# A nanobody against a STAS/SEC14 domain-containing protein

The starting design is a nanobody (VHH) of 112 residues that sits across a helix and a neighbouring strand of its target, a STAS/SEC14 domain-containing protein from Bacteroidota. All structures and binding outcomes here are computed, and none has been measured.

Target sequence, possibly a single domain of the protein: MTQALEHHLSLSFGEITVYNDYVYTIMNEGITVQPNFNDILLAVAEIYYSDREFVYITHRINSYSIDPIIYLETSKIKNLKGFIAVCPNKSLIESFRVEKLFFNKPFAVYQTLDEALKYKEKLLSGEH

Starting nanobody: EVQLVESGGGLVQAGGSLRLSCVASGITLSNKMLAWYRQPPGNERDWVATIEGDRTSYADSVKGRFTVSRDNAKNTLYLQMNSLEPEDTATYYCWDLIDDIWGQGTLVTVSS

Folding the sequences together gives this model.
């Protein structure tokens, strides 16, 4: 039986919502994601997901900057199974090609949250 | 001015206890993700414990001996350290991960 949990963390550059088996982020308009985000996400993994695997889902509602090297460090989080971007603007999906190169685990991009949640279930179930 | 100030360090014999405090000014700790780190002499900083909301997590080396807690009314983060061992000797730092602010540290020395 899956229990839905919800915790909110507000950062200067975005918001993090912690669910039972995935973390959900929305970054603020016009910001640059700061390097300490990796430290925050690692702490989330240790505090909320110490006994299970989880998926990172980011919802690209806003325009913002991220150094792709940050994805390399994020992919090292032991219990993180994959990264999913929800990008409603179809014309921007191709821009994720560079970001994918830096992430050493499954990295997917979908236009809708429903698609992202379905793929999350595939990742967590162990289906390859 | 935003500051985190640790206190409560000192010299203690093995098997003893200490309680460290980290008092914040210029920010409110109640909605922060907070951690204790320690730096043994001549070594890198090691993670000790983290608290967010009512949830805590501990390094394996301190589980069962250390307890992190927060008193929101006093804007203070605590680390209760029991059954201290010489290997616990270090400068202890508190860290507000959300704002990326570190304290200046408090030295704990555990003698055998």
């Amino acid at each position: 039986m899956t229990q839905a949990l919800e915790h909110h963390l507000s950062l200067s550059f975005g918001e993090i919502t912690v669910y039972n088996d995935y973390v959900y982020t929305i970054m603020n308009e016009g910001i640059t994601v700061q390097p300490n985000f990796n430290d925050i996400l690692l702490a989330v993994a240790e505090i909320y997901y110490s006994d299970r695997e989880f998926v990172y889902i980011t919802h690209r509602i806003n325009s913002y900057s991220i150094d792709p090297i940050i994805y390399l460090e994020t992919s090292k989080i032991k219990n993180l199974k994959g990264f999913i971007a929800v990008c409603p603007n179809k014309s921007l999906i191709e821009s994720f090609r560079v970001e994918k190169l830096f992430f050493n685990k499954p990295f997917a991009v979908y236009q809708t949250l429903d698609e992202a949640l379905k793929y999350k279930e595939k990742l967590l179930s162990g289906e390859h | 001015e935003v500051q985190l100030v640790e206190s409560g360090g000192g010299l203690v014999q093995a098997g003893g206890s200490l309680r460290l405090s980290c008092v914040a000014s210029g920010i409110t700790l109640s909605n922060k993700m907070l951690a204790w780190y320690r730096q043994p002499p001549g070594n890198e900083r090691d993670w000790v414990a983290t608290i967010e909301g009512d949830r805590t997590s501990y390094a394996d080396s301190v589980k069962g001996r250390f307890t992190v807690s927060r008193d929101n009314a006093k804007n203070t983060l605590y680390l209760q350290m029991n059954s201290l061992e010489p290997e616990d000797t270090a400068t202890y730092y508190c860290w507000d991960l959300i704002d990326d602010i570190w304290g200046q540290g408090t030295l704990v020395t555990v003698s055998s």

Numbering runs sequentially along each chain, without an antibody scheme. Target residues are labelled as such, and all others belong to the binder.

In CDR2, T50 rests on target I47, R55 lies against target I47 and Y48, and E52 touches target L9 and Y48, hydrogen bonding to the tyrosine. M33 of CDR1 meets target A43. In CDR3, W95 contacts target D39, I98 contacts target L11, and D100 contacts target N36. L97 covers target I40 and makes a backbone hydrogen bond to target N36.

## CDR2 at target Y48 and CDR3 at the strand

Candidate 1 carries E52→S, and predicted binding comes out far stronger than for the starting design. Serine gives up the contact with target L9, but still packs and hydrogen bonds with target Y48 and adds a backbone hydrogen bond to it. A short, neutral side chain may let the loop settle against the tyrosine without the cost of partly burying a charge. This design becomes the reference, the best so far, on which further substitutions are made.

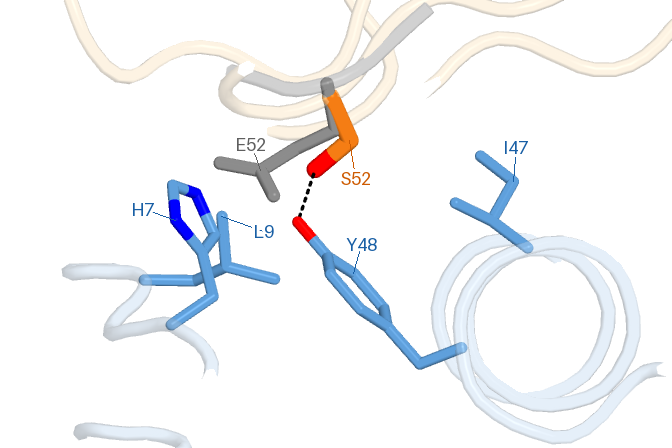
E52→S beside target H7, L9, I47 and Y48, with the old side chain gray, the new one orange and target residues blue. Only one of the repeated predictions is pictured each time, with dashes for its possible hydrogen bonds; the description keeps to bonds found in a majority of the models.

Candidate 2 combines R55→K, S57→A and I98→T, and its predicted affinity decreases sharply from the reference. Lysine stays on target I47 and Y48 but lacks arginine's salt bridge to target E6 and its hydrogen bond to the backbone of target I47. A57 settles on target E46 and I47, while T98 keeps target L11 and loses target L9. The binder shifts, costing S52 its packing and backbone hydrogen bond with target Y48. No single substitution can be blamed from this candidate alone.

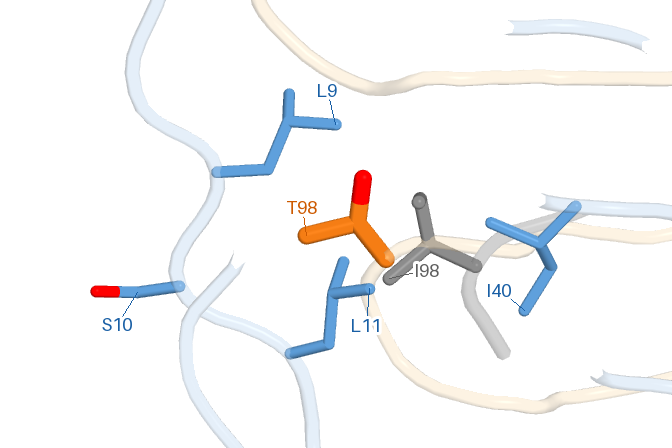
I98→T beside target L9, S10, L11 and I40.

Candidate 3 is I98→T alone, and its computed binding strength shrinks greatly. In the reference, isoleucine lies on target L9 and L11, a nonpolar patch of the strand. Threonine is smaller and more polar, so it plausibly serves that patch poorly in this arrangement. The variant cannot be placed reliably, which leaves its contacts unknown.

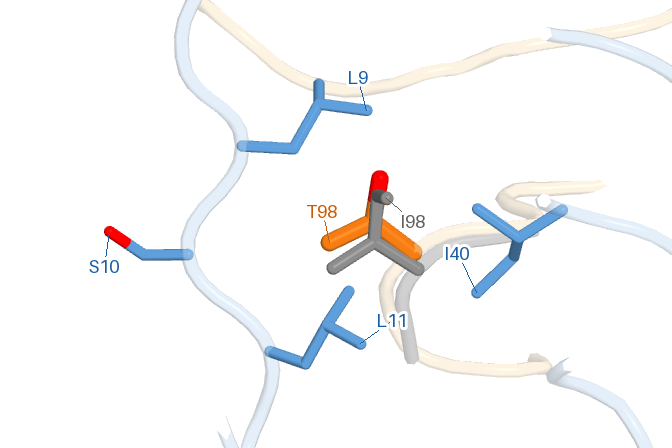
I98→T laid onto the reference pose, near target L9, S10, L11 and I40.

Candidate 4, with R55→K and I98→T, is predicted to associate far less readily than the reference. Again no dependable arrangement emerges. The pair puts both arginine's polar contacts and isoleucine's hold on the strand at risk, but I98→T is already enough for a large loss, so the lysine's share is unclear.

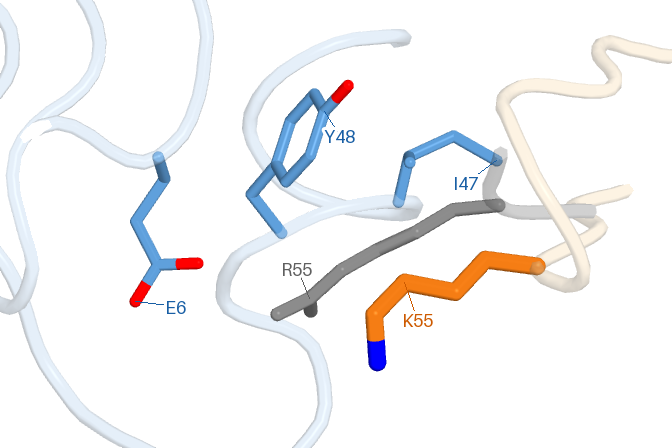
R55→K with target E6, I47 and Y48.

## CDR2 between target H7 and the end of the helix

With G53→E in candidate 5, modelled binding comes out far weaker than for the reference. Glycine only grazes target H7 and Y48, and glutamate finds no lasting partner. The binder moves: W47, S57 and W95 gain contacts along the helix, while M33 leaves target I40 and A43 and T50 leaves target I47. Glycine may matter for the loop shape it permits.

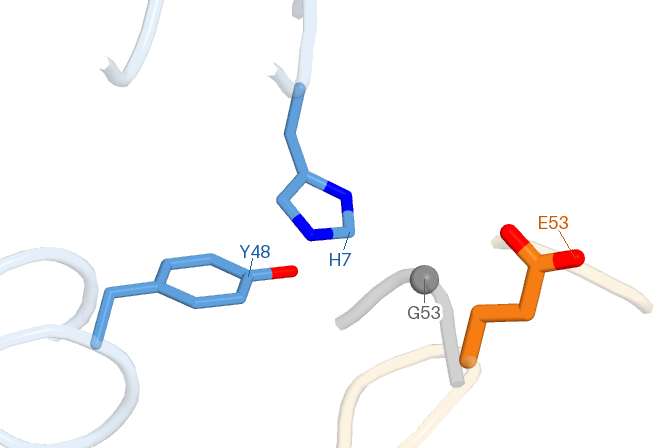
G53→E near target H7 and Y48.

Following G53→L in candidate 6, predicted affinity decreases steeply. Leucine does reach target H7, but the S52 backbone hydrogen bond to target Y48, the R55 salt bridge to target E6 and the M33 contact with target V44 all disappear. Since a charged and a nonpolar replacement both fare badly, the likely requirement is glycine's small size or backbone freedom.

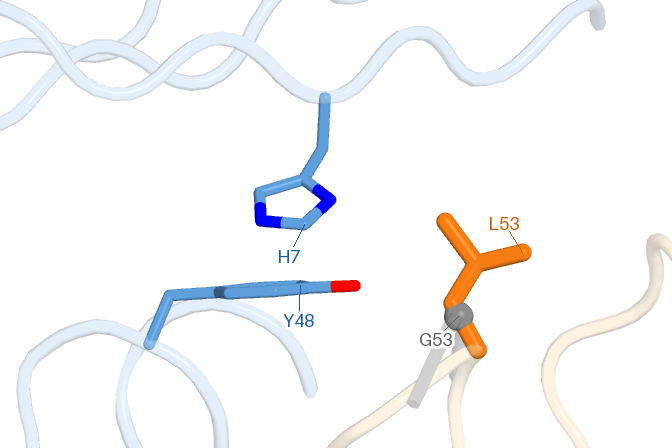
G53→L near target H7 and Y48.

For candidate 7, with R55→K and S57→A, the expected strength of binding shrinks. A57 only brushes target I47. K55 remains on target I47 and Y48 and avoids arginine's closeness to the like-charged target R52, but loses the salt bridge to target E6 and the hydrogen bond to target I47. Those polar contacts may be worth keeping in this pose, although the two substitutions are not separated.

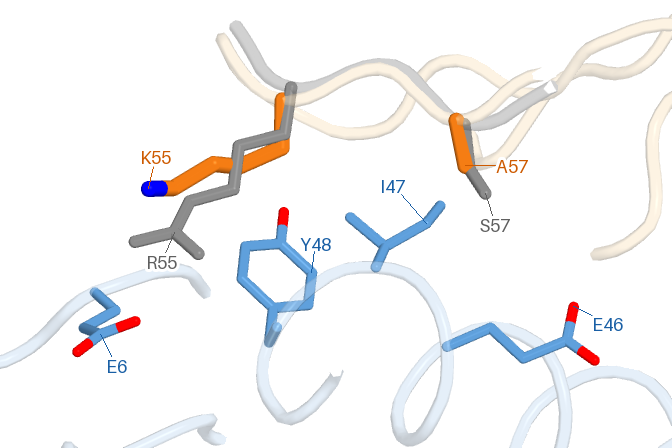
R55→K and S57→A with target E6, E46, I47 and Y48.

Candidate 8, carrying S52→I and T56→S, is computed to associate far less readily than the reference. Isoleucine spreads over target H7, A43, I47 and Y48, at the price of serine's hydrogen bonds. R55 also loses its bond to the backbone of target I47, I98 leaves target L9, and M33 leaves target V44. Position 56 makes no stable contact in either form. The added bulk may unsettle neighbouring contacts here, though an indirect effect of T56→S remains possible.

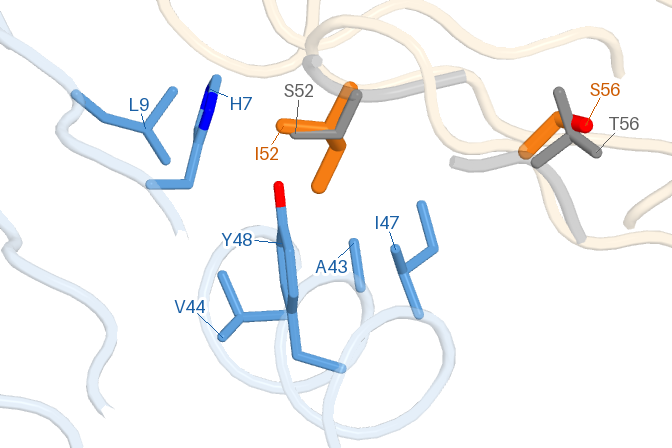
S52→I and T56→S with target H7, L9, A43, V44, I47 and Y48.

With G53→E and S57→A in candidate 9, predicted binding comes out much weaker. Alanine lies against target E46 and I47, but E53 again has no consistent partner. The binder shifts and M33 comes off target I40 and A43, as with G53→E alone, and S52 loses its backbone hydrogen bond. The alanine's packing apparently cannot offset replacing the glycine.

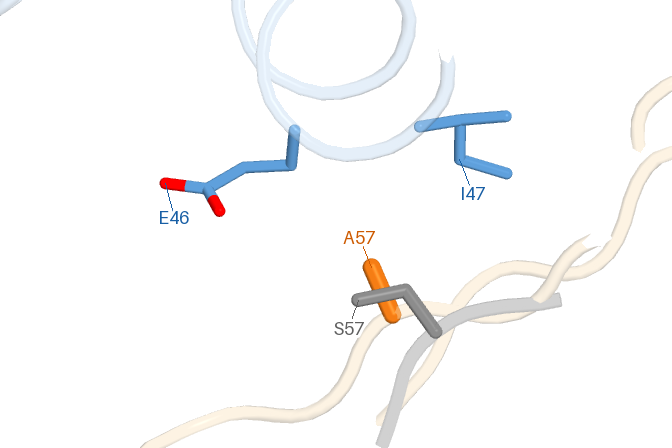
S57→A against target E46 and I47.

## Position 52 and the neighbouring loops

Following N31→S and S52→R in candidate 10, modelled affinity decreases greatly. In the reference, N31 of CDR1 only skims target L9, whereas S52 is hydrogen bonded to target Y48. That makes position 52 the likelier cause, but the variant's placement is too uncertain to show new contacts.

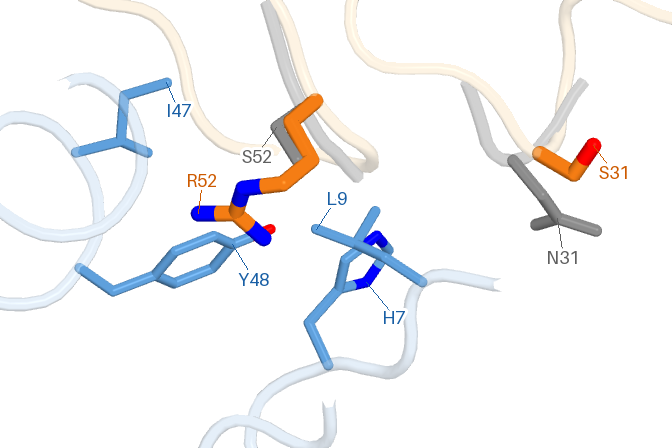
S52→R and N31→S laid onto the reference pose, near target H7, L9, I47 and Y48.

For candidate 11, S52→N, computed binding strength shrinks sharply, and no trustworthy pose is found. Asparagine can form hydrogen bonds, but its larger amide probably cannot reproduce serine's geometry at target Y48. Polarity alone does not seem sufficient.

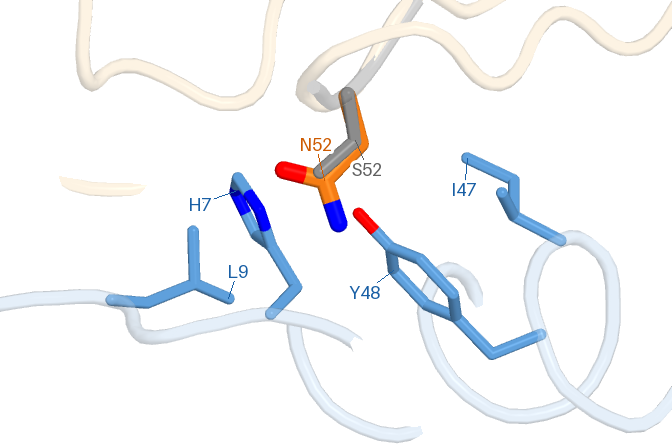
S52→N laid onto the reference pose, near target H7, L9, I47 and Y48.

Candidate 12, S52→R alone, is predicted to associate far less readily than the reference. Its contacts cannot be read with confidence, but the arginine is enough for a large loss without N31→S. A long, charged side chain presumably fits badly beside target L9, I47 and Y48.

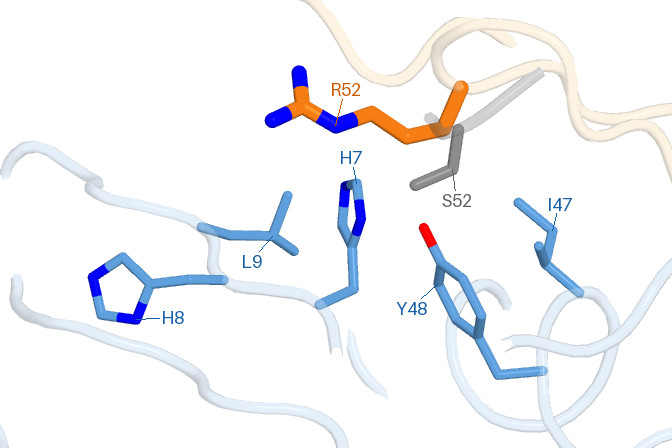
S52→R with target H7, H8, L9, I47 and Y48.

With S52→W and W95→Y in candidate 13, expected binding comes out far weaker. A bulky ring replaces the serine at target Y48, and a smaller ring replaces the tryptophan on target D39. Crowding at position 52 is plausible, but there is no reliable structure to confirm it, and W95→Y cannot be judged separately.

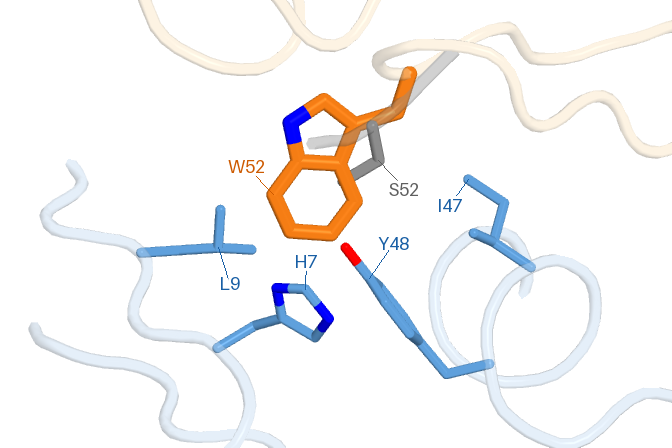
S52→W with target H7, L9, I47 and Y48.

## Along the face of the helix

Following L97→Y in candidate 14, predicted affinity decreases. Tyrosine keeps the backbone hydrogen bond to target N36 and the contact with target I40, and extends to target D39 and A43. Meanwhile M33 loses target I40. The ring may gain its surface at a neighbour's expense. The reference still carries only E52→S.

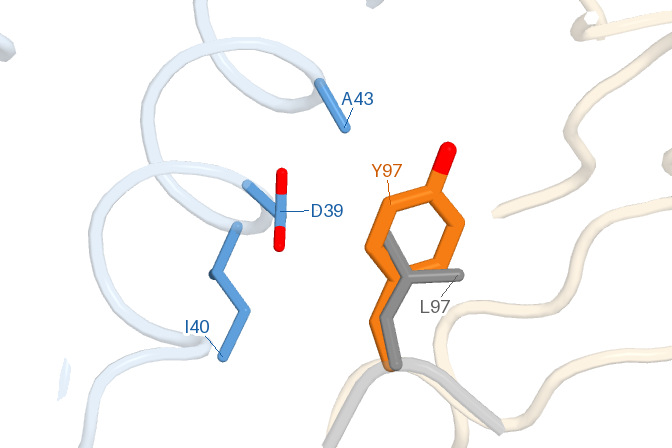
L97→Y against target D39, I40 and A43.

For candidate 15, which joins S52→I, S57→A and I98→T, the computed strength of binding grows. The binder takes up a new position. I52 trades the hydrogen bonds to target Y48 for nonpolar contact with target L9 and I47, A57 nestles against target A43, E46 and I47, and T98 only skirts target S10, L11 and S12. Framework Y37 now touches and hydrogen bonds to target D39. M33 gains target L11 while leaving target A43 and V44, and T50 comes off target I47.

Each of these substitutions has appeared in a losing candidate, and I98→T loses heavily alone. Together they seem to support a different seating that draws in the framework, so the credit belongs to the combination. All three are carried forward in the new reference.

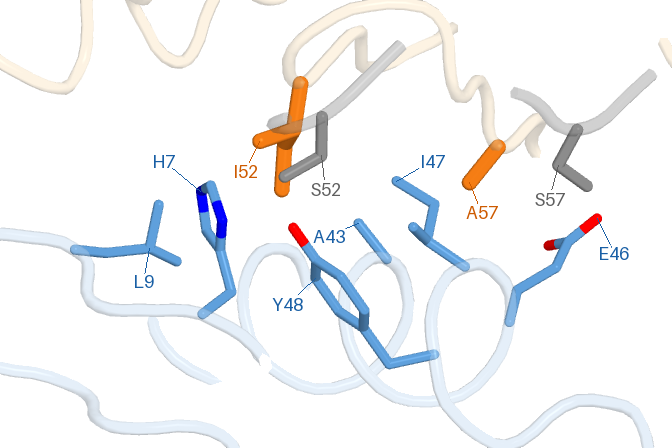
S52→I and S57→A with target H7, L9, A43, E46, I47 and Y48.

Candidate 16, with Y58→R and D100→N, is modelled to associate far less readily than this reference. Y58 lightly touches target E46, while arginine holds no contact. D100 rests on target S12, while asparagine only grazes target N36. Framework K63 also loses its salt bridge to target E46. Both substitutions make the binder more positive, and R58 might disturb K63, but their effects are not separated.

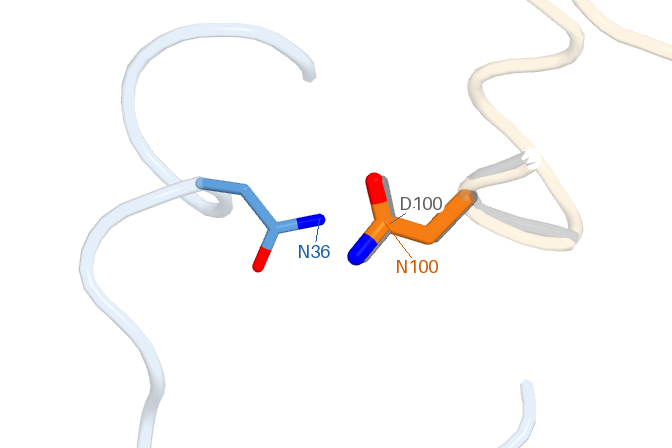
D100→N near target N36, with the earlier binder laid onto the new pose.

## Aliphatic side chains at target L9, I47 and I40

With I52→L in candidate 17, predicted binding comes out far weaker than for the reference. Leucine meets target H7 and Y48 instead of target L9 and I47. M33 loses target L11, A57 loses target A43, and W47 exchanges target D39 for target E46. The two side chains are isomers, so the difference points to shape: isoleucine's branch next to the backbone appears to suit this seating.

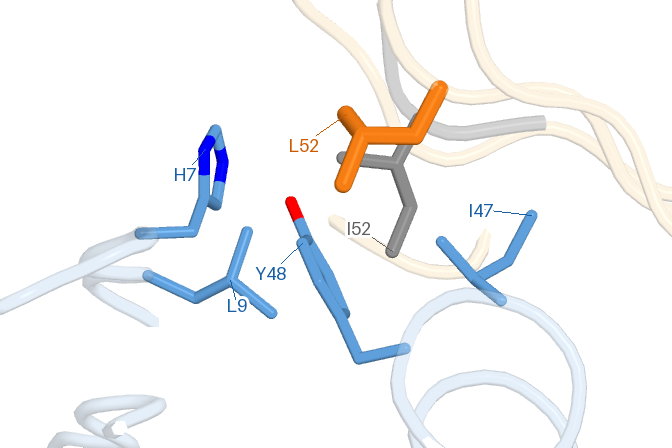
I52→L among target H7, L9, I47 and Y48.

Following R55→K and L97→I in candidate 18, predicted affinity increases. Both positions keep their partners, K55 on target I47 and Y48 and I97 on target I40, and W95 gains contact with target I40. In this seating R55 already lacks the salt bridge to target E6, which may explain why lysine is now acceptable. Closer packing around target I40 could account for the gain, though neither substitution is isolated. Both enter the reference.

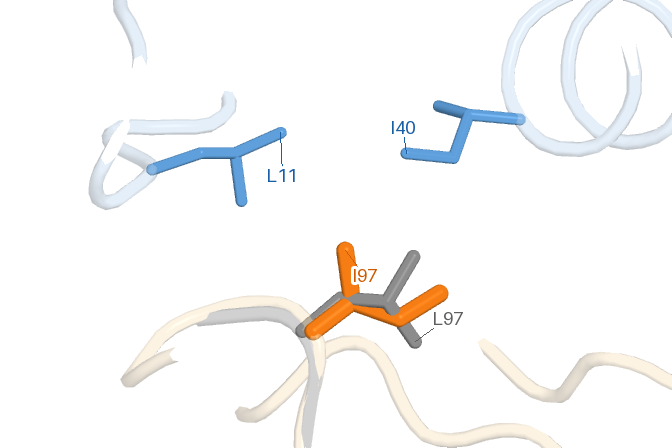
L97→I beside target L11 and I40.

For candidate 19, I97→V, computed binding strength persists at about the level of the reference. Valine still covers target I40, suggesting that a slightly smaller side chain with the same branching does the job. A57 loses target E46 with little apparent cost. The reference keeps I97.

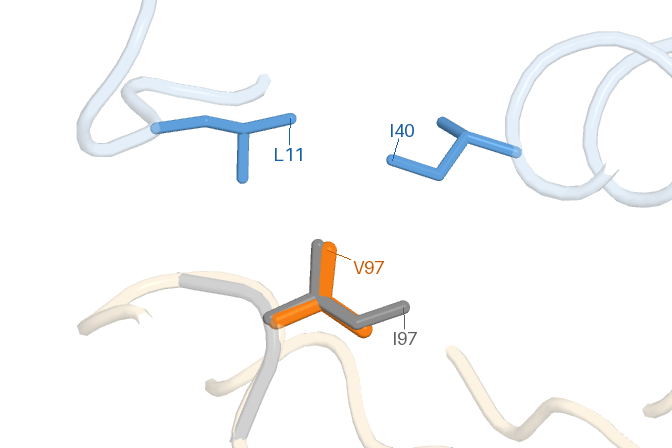
I97→V beside target L11 and I40.

## The whole interface

The best design overall is candidate 18, which differs from the start by E52→I, R55→K, S57→A, L97→I and I98→T. It is predicted to bind far more strongly than the starting design, and its interface is modelled with confidence.

Final nanobody: EVQLVESGGGLVQAGGSLRLSCVASGITLSNKMLAWYRQPPGNERDWVATIIGDKTAYADSVKGRFTVSRDNAKNTLYLQMNSLEPEDTATYYCWDITDDIWGQGTLVTVSS

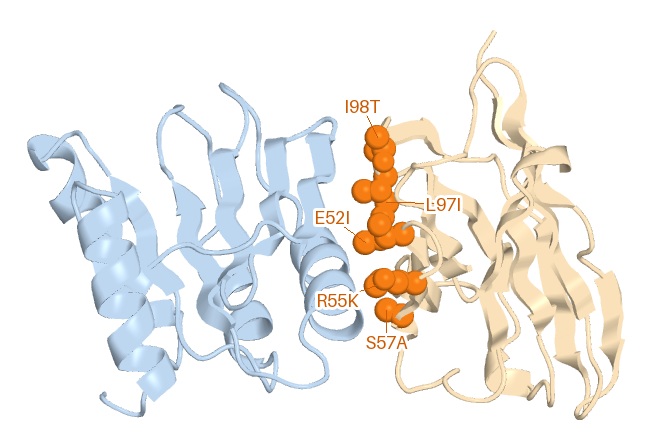
The final complex, with the target pale blue, the binder pale orange and side chains that differ from the start as orange spheres.

The predictions favor a binder that covers the nonpolar surface of target L9, L11, I40, A43 and I47 and places polar partners around it. In CDR2, that means isoleucine at 52 against target H7, L9 and I47, a small alanine at 57 against the helix, and a long side chain such as lysine at 55 across target I47 and Y48. Target I40 is covered by M33, W95 and a compact, branched isoleucine or valine at 97. T98 lies on target L11 and forms a backbone-to-backbone hydrogen bond with target S12. The framework contributes too: W47 lies on target D39, L42 and A43, Y37 hydrogen bonds to target D39, and K63 pairs with target E46.

The predictions disfavor glutamate or leucine in place of G53, tyrosine at 97, the pairing of Y58→R with D100→N, and charged residues, asparagine, leucine or probably tryptophan at 52. Other preferences depend on the pose. S52 goes with R55 and I98 in the earlier seating, while I52, A57 and T98 are favored as a set in the later one and are best carried together.